Q: The target is the cell division protein SepF from Synechococcales: MNQFTQERSQELLVIRPQTVTEGMSAVLAVRSQKTVVLDLSGMDRAQAQRTADFVSGGVRAVDGEEHRLGEHVFLMTPAGVQVTLN

The starting binder is an antibody Fv: VH: QVQLVQSGAEVKKPGSSVKVSCKASGGISSNLVIGWVRQAPGQGLEWVGSVLIIYDIINYARKFQGRVTITADKSSNIAYMELTSLRFEDTAVYYCARERSDDDSRYYYLFFNGLDVWGQGTTVTVSS VL: QSALTQPPSASGSPGQSVTISCTGTYNNIGYTDYVSWYQQHAGKVPKLMIFEVNKRPSGVPDRFSGSKSGNTASLTVSGLQAEDEADYYCSSYDRSLDSNVFGGGTKLTVL

Co-folded model of the target and the binder:
Amino acid sequence: MNQFTQERSQELLVIRPQTVTEGMSAVLAVRSQKTVVLDLSGMDRAQAQRTADFVSGGVRAVDGEEHRLGEHVFLMTPAGVQVTLN
Amino acid sequence: QVQLVQSGAEVKKPGSSVKVSCKASGGISSNLVIGWVRQAPGQGLEWVGSVLIIYDIINYARKFQGRVTITADKSSNIAYMELTSLRFEDTAVYYCARERSDDDSRYYYLFFNGLDVWGQGTTVTVSS
Amino acid sequence: QSALTQPPSASGSPGQSVTISCTGTYNNIGYTDYVSWYQQHAGKVPKLMIFEVNKRPSGVPDRFSGSKSGNTASLTVSGLQAEDEADYYCSSYDRSLDSNVFGGGTKLTVL
């Protein structure tokens, strides 16, 4: 897993959803200018992939960015937030 | 109860490096954030940086960027702080401390909540 | 230079109240409720006394209280006791620095 340095860290939120609907709250959080760690490790593989696809599309729709932290873990950032891979 | 235990005191020459460890033990949650704070002799507290161990998400104070590296080993719950190109003014006690968090939330915020558990401190002396 | 300004010293007699100020800017104390106070006895590690402006961790007596107004946070110690003699540091998130910042500290003397 690569190390990441992220600015504006006061607004970092972790979401560990059990359903696709819970995962979609990440899109709303990014729209509200929060950086989100989306950890799908607790979901079965099909639901995890579906959730990742929906959230990825939603984040892009609000001009956010997606960075992979691990196999089932993503960092979702609002527009204009810088992330440095270490 | 979480406890933080740091590595022992170090005496270093200018231009060298030091790596301080901080081991967390006890009732550790998956949202463990370790912050690093230093205190020069007779001076106040100064924030260095922090790490969210489970995801390797790291924040650095801008003053230290380029000279400090914070790392963690999540399998052992050990955080490390390495400071390079040491100067006499880097002489200080270096503390690790845990950020407060709401452990059972699947939905929580992680940084700058207050440092509620402190390590014993590691004295680093930079001397010729 | 500390980002947050505290008086260098404060004093009071046993049983009195003392208030320690911590003045910042609209980028820190005026911006966030992530404001904390730490107590440090000589030769000891710091201890969290107040977080989120006015909340006390378990085990901190209720004679320690916090507040803020505008860009200034305050720690009030009532019913002053000898063991309250220590250095006190405020801290806040600062959005312009994207970091924690500390005040320079206040040495509280119990007369």

How does it sit?

A: The complexes here are models, and every binding outcome is a prediction from them. Numbering runs sequentially along each chain. Residues marked heavy or light are the binder's, and the rest are the target's.

Heavy CDR-H3 lies along the strand from Leu12 to Ile15, pairing backbones with Val14 and Arg16. Heavy CDR-H2 pairs with the backbone of Phe4 and sets heavy Tyr55 against the target's sheet. Light CDR-L3 reaches Ser9 and Gln10.

Q: Trial 1 combines heavy p.Tyr55Glu, light p.Tyr34His and light p.Asp98Ser. Heavy Tyr55 rests on Val14, Val37, Asp39 and Val73, hydrogen-bonding to Arg16 and Asp39. Light Tyr34 has no steady contact, and light Asp98 bonds to Ser9's backbone. Is this binder stickier?

A: No, it is predicted to be far less sticky, and cannot be placed confidently. Putting a negative charge among valines and near Asp39 is a plausible cause, though the changes are not separated.

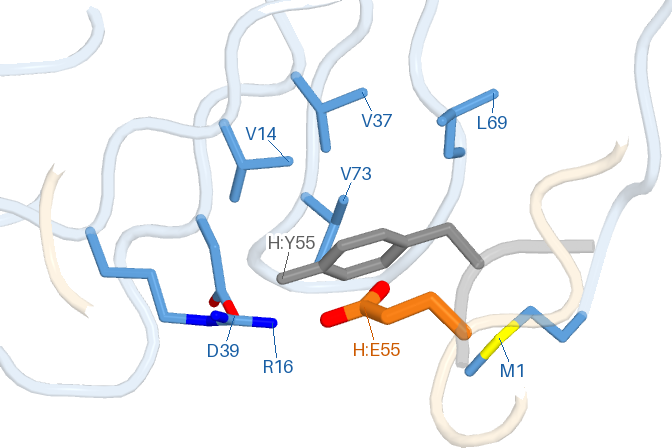
Heavy p.Tyr55Glu with Val14, Arg16, Val37 and Asp39, showing the old side chain gray, the new orange and the target blue. Throughout, dashed lines are the polar contacts of just the one model drawn; the discussion ignores those that don't recur across predictions.

Q: Trial 2 makes heavy p.Asp56Gln and p.Ile58Glu. Both original residues lean on Gln3 and pair backbones with Phe4. What follows for binding?

A: Predicted binding becomes weaker. Heavy Gln56 has no lasting contact, and heavy Glu58 hydrogen-bonds to Asn86 instead. That bond probably cannot replace the pairing with Phe4.

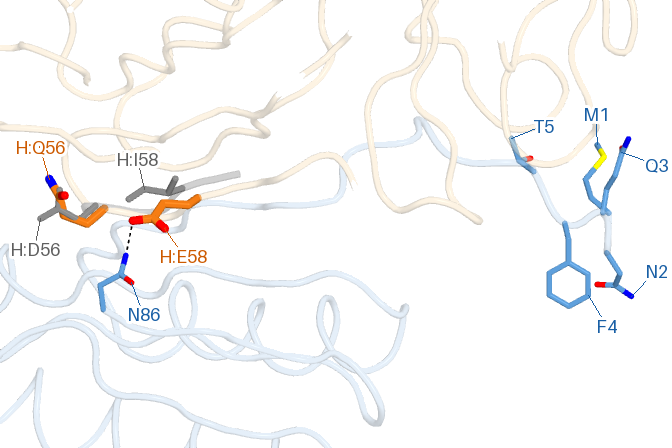
Heavy p.Ile58Glu and p.Asp56Gln with Gln3, Phe4 and Asn86.

Q: Trial 3 makes heavy p.Ser30Arg and p.Arg106Leu. The serine hydrogen-bonds to Arg16. The arginine pairs with Arg16's backbone, touches Gln18 and forms a salt bridge with Glu22. Does this outperform the current lead, still the starting design?

A: No, it is predicted to underperform. Heavy Arg30 brings positive charge against Arg16, while heavy Leu106 touches Ile15 and Glu22 but cannot form a salt bridge. Both look electrostatically costly.

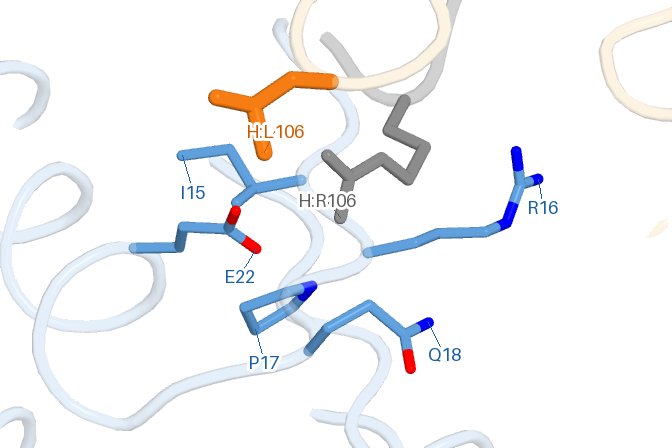
Heavy p.Arg106Leu with Ile15, Arg16, Gln18 and Glu22.

Q: Trial 4 pairs heavy p.Tyr109Ala with light p.Arg95Met. The tyrosine lies against Leu13 and Lys34, and the arginine has no steady contact. What happens to affinity?

A: Predicted affinity falls. Heavy Ala109 only grazes Leu12, and light Met95 makes no stable contact either. Alanine is probably too small to cover the surface the ring does.

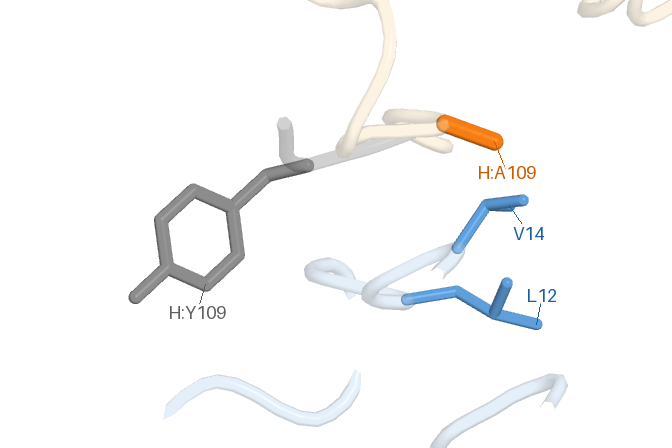
Heavy p.Tyr109Ala with Leu12 and Val14, the old binder overlaid on the new pose.

Q: Trial 5 brings heavy p.Asp56Ile, heavy p.Tyr107Trp and light p.Tyr31Trp. The aspartate holds Gln3 and Phe4, heavy Tyr107 rests on Ile15, and light Tyr31 brushes Gln10. Should this bind worse than the current lead?

A: Yes, worse is the prediction. Heavy Trp107 touches Ile15 and Ser25, but heavy Ile56 moves to Met1, heavy Phe111 trades Leu12 for Glu11, and light Trp31 finds no partner. The lost backbone pairing and hydrophobic contact may outweigh the larger ring.

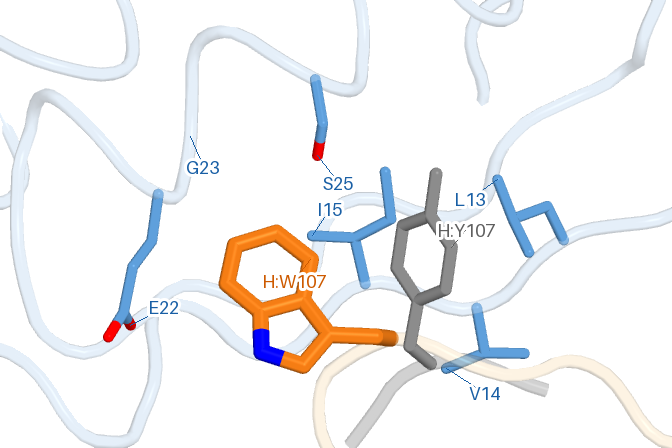
Heavy p.Tyr107Trp with Ile15 and Ser25.

Q: Trial 6 has heavy p.Ile57Val, heavy p.Tyr109Ile and light p.Tyr31Asn. The originals touch Leu12, Leu13 and Lys34, and marginally Gln10, respectively. Does this hurt binding?

A: Yes, it hurts predicted binding. Heavy Val57 and heavy Ile109 make only glancing contacts, and light Asn31 none that lasts. Light Tyr34 gains a hydrogen bond to Glu11, but looser packing around Leu12 and Leu13 probably matters more.

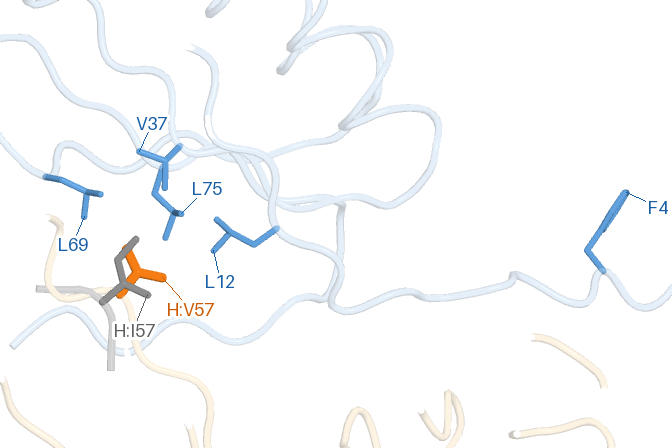
Heavy p.Ile57Val with Leu12, Val37 and Leu69.

Q: Trial 7 combines heavy p.Tyr107Gly, heavy p.Phe111Leu and light p.Tyr31Trp, at positions touching Ile15, Leu12 and, faintly, Gln10. Is it stickier?

A: No, less sticky in the prediction. Heavy Leu111 keeps Leu12 and light Trp31 reaches Arg8, but heavy Gly107 only skims the strand, and heavy Arg106 loses Gln18. Glycine may leave the loop too flexible.

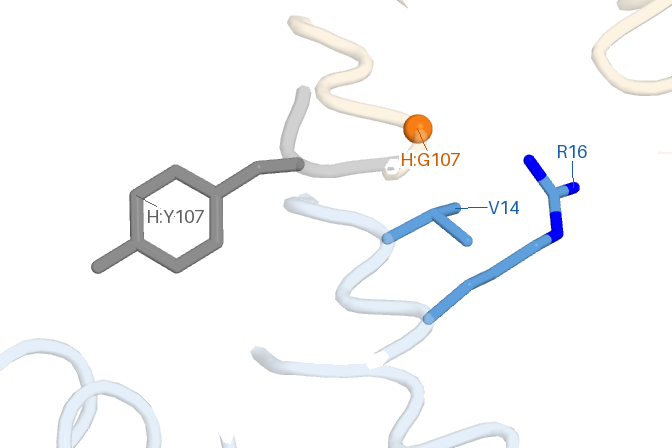
Heavy p.Tyr107Gly with Val14 and Arg16, the old binder overlaid on the new pose.

Q: Trial 8 makes heavy p.Ile58Arg, p.Arg106Met and p.Tyr107Phe. The isoleucine holds Gln3 and Phe4, the arginine Arg16, Gln18 and Glu22, and the tyrosine Ile15. What is the consequence?

A: Binding is expected to weaken. Heavy Arg58 and heavy Phe107 hardly meet the target. Heavy Met106, like leucine earlier, touches Ile15 and Glu22 without the salt bridge or backbone pairing, suggesting that a hydrophobic side chain substitutes poorly there.

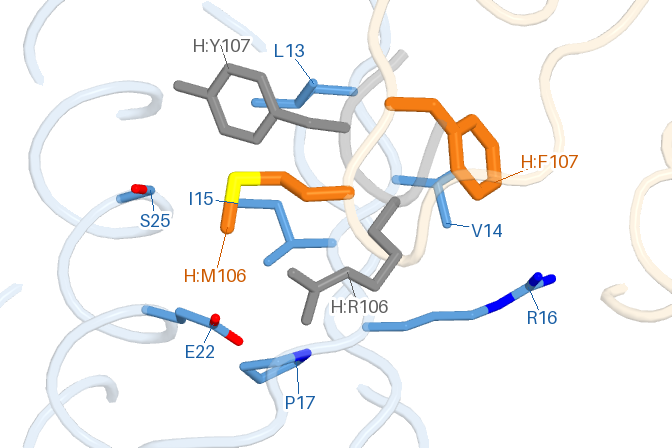
Heavy p.Arg106Met and p.Tyr107Phe with Val14, Ile15, Arg16 and Glu22.

Q: Trial 9 makes heavy p.Tyr55Phe and p.Phe111Leu. The tyrosine sits among the valines, bonding to Arg16 and Asp39, and the phenylalanine covers Leu12. Does this outperform the current lead?

A: No, it is predicted to underperform badly. The pose shifts, heavy Phe55 rests on Leu69 and Val73, and heavy Ile58 loses Gln3 and Phe4. Since heavy Leu111 still covers Leu12, the missing hydroxyl is the likelier cause: phenylalanine cannot make tyrosine's side-chain hydrogen bonds.

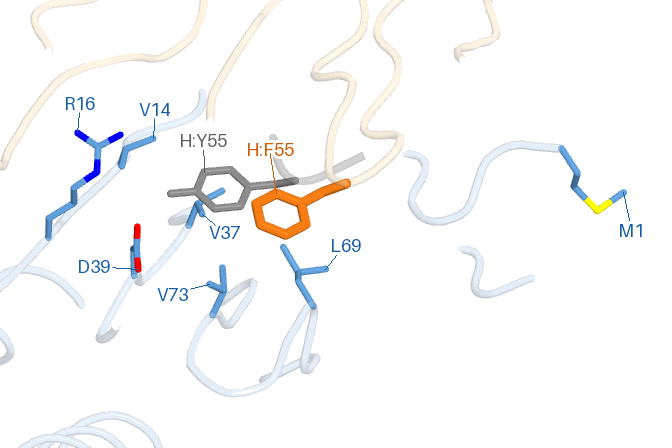
Heavy p.Tyr55Phe with Arg16, Asp39, Leu69 and Val73.

Q: Trial 10 makes heavy p.Ser30Pro and p.Asp56Glu. The serine bonds to Arg16, and the aspartate holds Gln3 and Phe4. What does this do to affinity?

A: It lowers predicted affinity. Heavy Pro30 still bonds to Arg16, through its backbone, but heavy Glu56 only brushes Gln3 and Phe4. Glutamine and isoleucine also lose this pairing, so aspartate's short, polar shape may suit the loop better than charge alone does.

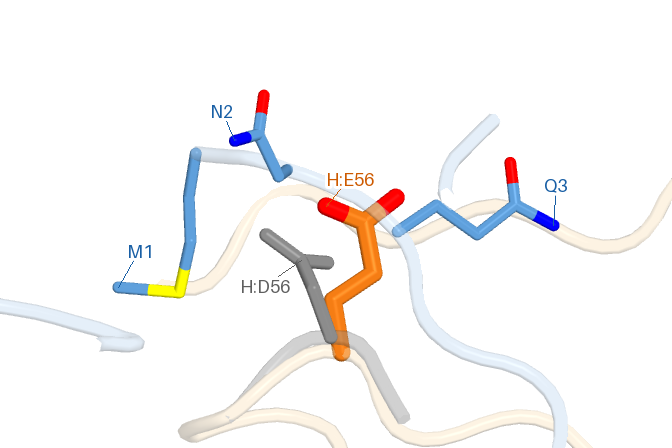
Heavy p.Asp56Glu with Met1, Asn2 and Gln3.

Q: Trial 11 makes heavy p.Ile54Tyr and p.Tyr107Lys. The isoleucine grazes Met1 and Arg16, and the tyrosine rests on Ile15. Should this bind worse than the current lead?

A: Yes, it is expected to. Both new residues make only faint contact, the binder shifts, and heavy Ile58 lets go of Gln3 and Phe4. That loss may explain the drop, but either change could trigger it.

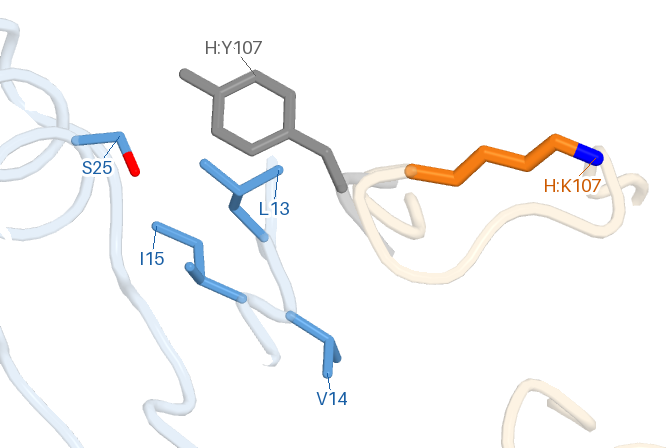
Heavy p.Tyr107Lys with Leu13, Val14 and Ile15.

Q: Trial 12 makes heavy p.Tyr107Glu, p.Tyr108Ser and p.Phe112His. Heavy Tyr107 rests on Ile15. Heavy Tyr108 pairs backbones with Val14, lies against Val14 and Arg16, and hydrogen-bonds to Arg16. Heavy Phe112 skims Ser9 and Gln10. Does this hurt binding?

A: No, it helps predicted binding, and all three changes go into the current lead. Heavy Glu107 touches Leu13, heavy Ser108 keeps the backbone pairing, and heavy His112 settles against Gln10. Hydrogen bonds appear from heavy Ser30's backbone to Arg16, heavy Tyr109 to Lys34, and light Tyr34 to Glu11. Smaller, more polar residues may let the loop seat better, though no single change can be credited.

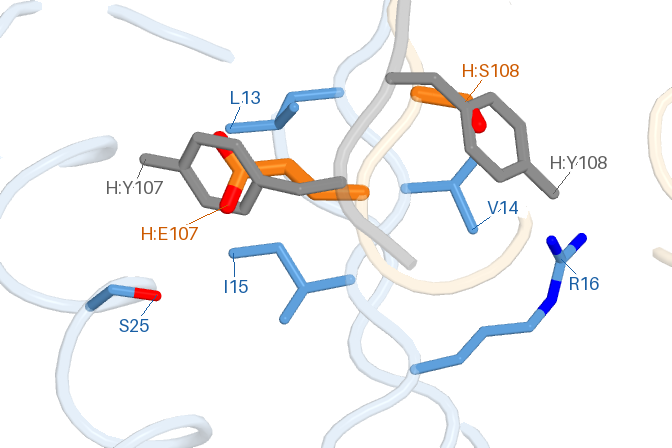
Heavy p.Tyr108Ser and p.Tyr107Glu with Leu13, Val14, Ile15 and Arg16.

Q: Trial 13 adds heavy p.Ile58Val and light p.Tyr34Asp. In the current lead, the isoleucine has no steady contact, while the tyrosine touches Gln10 and Glu11 and bonds to Glu11. Is this stickier?

A: Yes, it is predicted to be stickier, and both changes carry forward. Heavy Val58 lies against Gln3 and Thr5 and pairs backbones with Phe4 and Gln6. Valine is compact and favors strands, so it plausibly fits where the long, charged glutamate and arginine do not. Light Asp34 sits near the like-charged Glu11, so its contacts do not explain the gain.

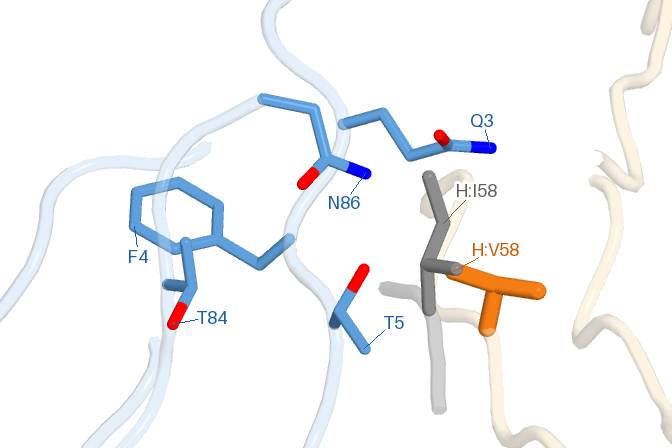
Heavy p.Ile58Val with Gln3, Phe4 and Thr5.

Q: Trial 14 makes heavy p.Val58Pro and p.Asn113Phe. The valine holds the stretch from Gln3 to Gln6, and the asparagine has no steady contact. What follows for binding?

A: Predicted binding becomes much weaker than the current lead's, and no reliable pose emerges. Proline lacks a backbone amide hydrogen and probably breaks the strand pairing, although the added phenylalanine may contribute.

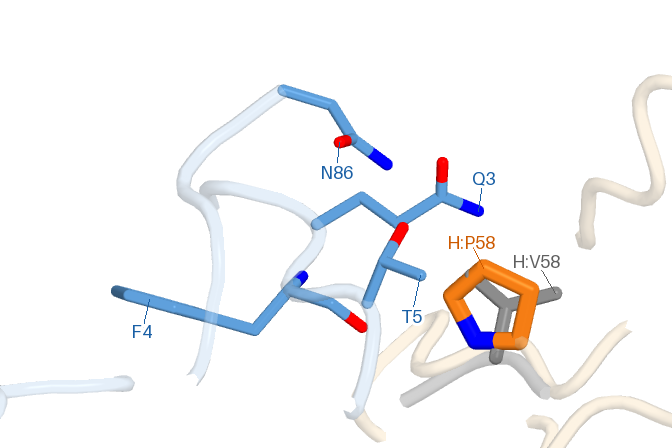
Heavy p.Val58Pro with Gln3, Phe4 and Thr5, the variant overlaid on the earlier design's pose.

Q: Trial 15 makes heavy p.Ile54Lys and p.Tyr55Leu. The isoleucine grazes Met1. The tyrosine keeps its starting contacts and now also touches Leu69. Does this outperform the current lead?

A: No, it is predicted to fall far short. The pose moves, heavy Lys54 has no stable partner, heavy Leu55 keeps only Leu69, and heavy Ser30 and heavy Asn31 lose their bonds to Arg16. Together with the glutamate and phenylalanine variants, this suggests the site needs both ring and hydroxyl.

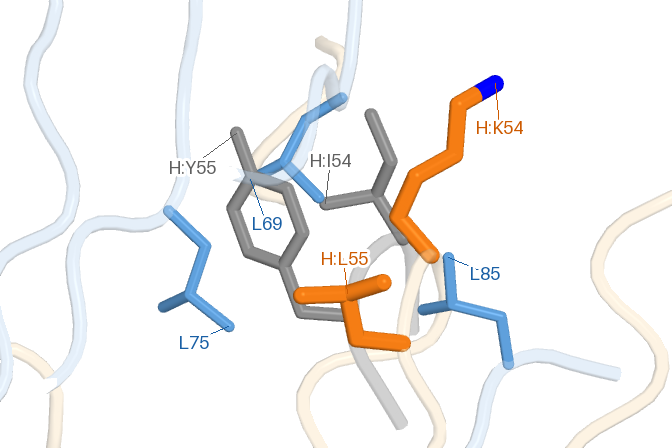
Heavy p.Tyr55Leu and p.Ile54Lys with Leu69, Leu75 and Leu85, the old binder overlaid on the new pose.

Q: Which design is best overall?

A: The one from trial 13, carrying heavy p.Ile58Val, p.Tyr107Glu, p.Tyr108Ser and p.Phe112His with light p.Tyr34Asp. Its interface is confidently modeled, and it is predicted to bind far better than the start.

Its sequence is: VH: QVQLVQSGAEVKKPGSSVKVSCKASGGISSNLVIGWVRQAPGQGLEWVGSVLIIYDIVNYARKFQGRVTITADKSSNIAYMELTSLRFEDTAVYYCARERSDDDSRESYLFHNGLDVWGQGTTVTVSS VL: QSALTQPPSASGSPGQSVTISCTGTYNNIGYTDDVSWYQQHAGKVPKLMIFEVNKRPSGVPDRFSGSKSGNTASLTVSGLQAEDEADYYCSSYDRSLDSNVFGGGTKLTVL

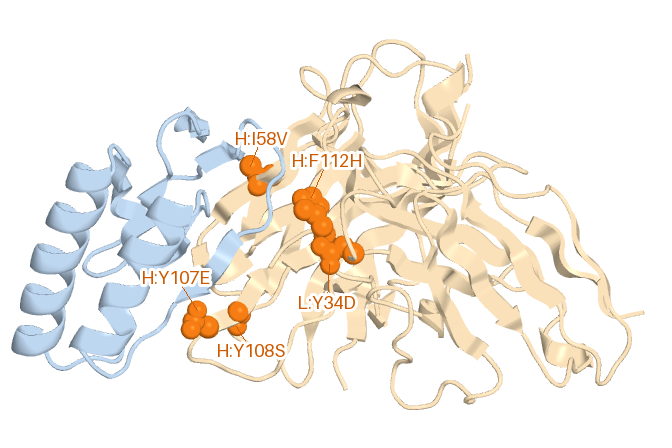
The final complex, with the target pale blue, the binder pale orange and the changed side chains as orange spheres.

Q: What does this target want from a binder?

A: The predictions favor backbone pairing along two stretches: Phe4 and Gln6, held by a short heavy Asp56 and a compact heavy Val58, and Leu12 to Arg16, held by CDR-H3. They favor tyrosine at heavy 55, covering the valines while bonding to Arg16 and Asp39, and arginine at heavy 106 for Glu22. Heavy Tyr109 suits Leu13 and Lys34, heavy Leu110 and heavy Phe111 supply hydrophobic cover for Val14 and Leu12, and heavy Ser30 and heavy Asn31 offer small polar partners to Arg16. Glutamate, serine and histidine at heavy 107, 108 and 112 are favored as a set.

They disfavor replacing heavy Tyr55, putting proline or a long charged residue at heavy 58, shrinking heavy 109, and bringing positive charge against Arg16. Every trial combines changes, so each single-position preference remains an inference.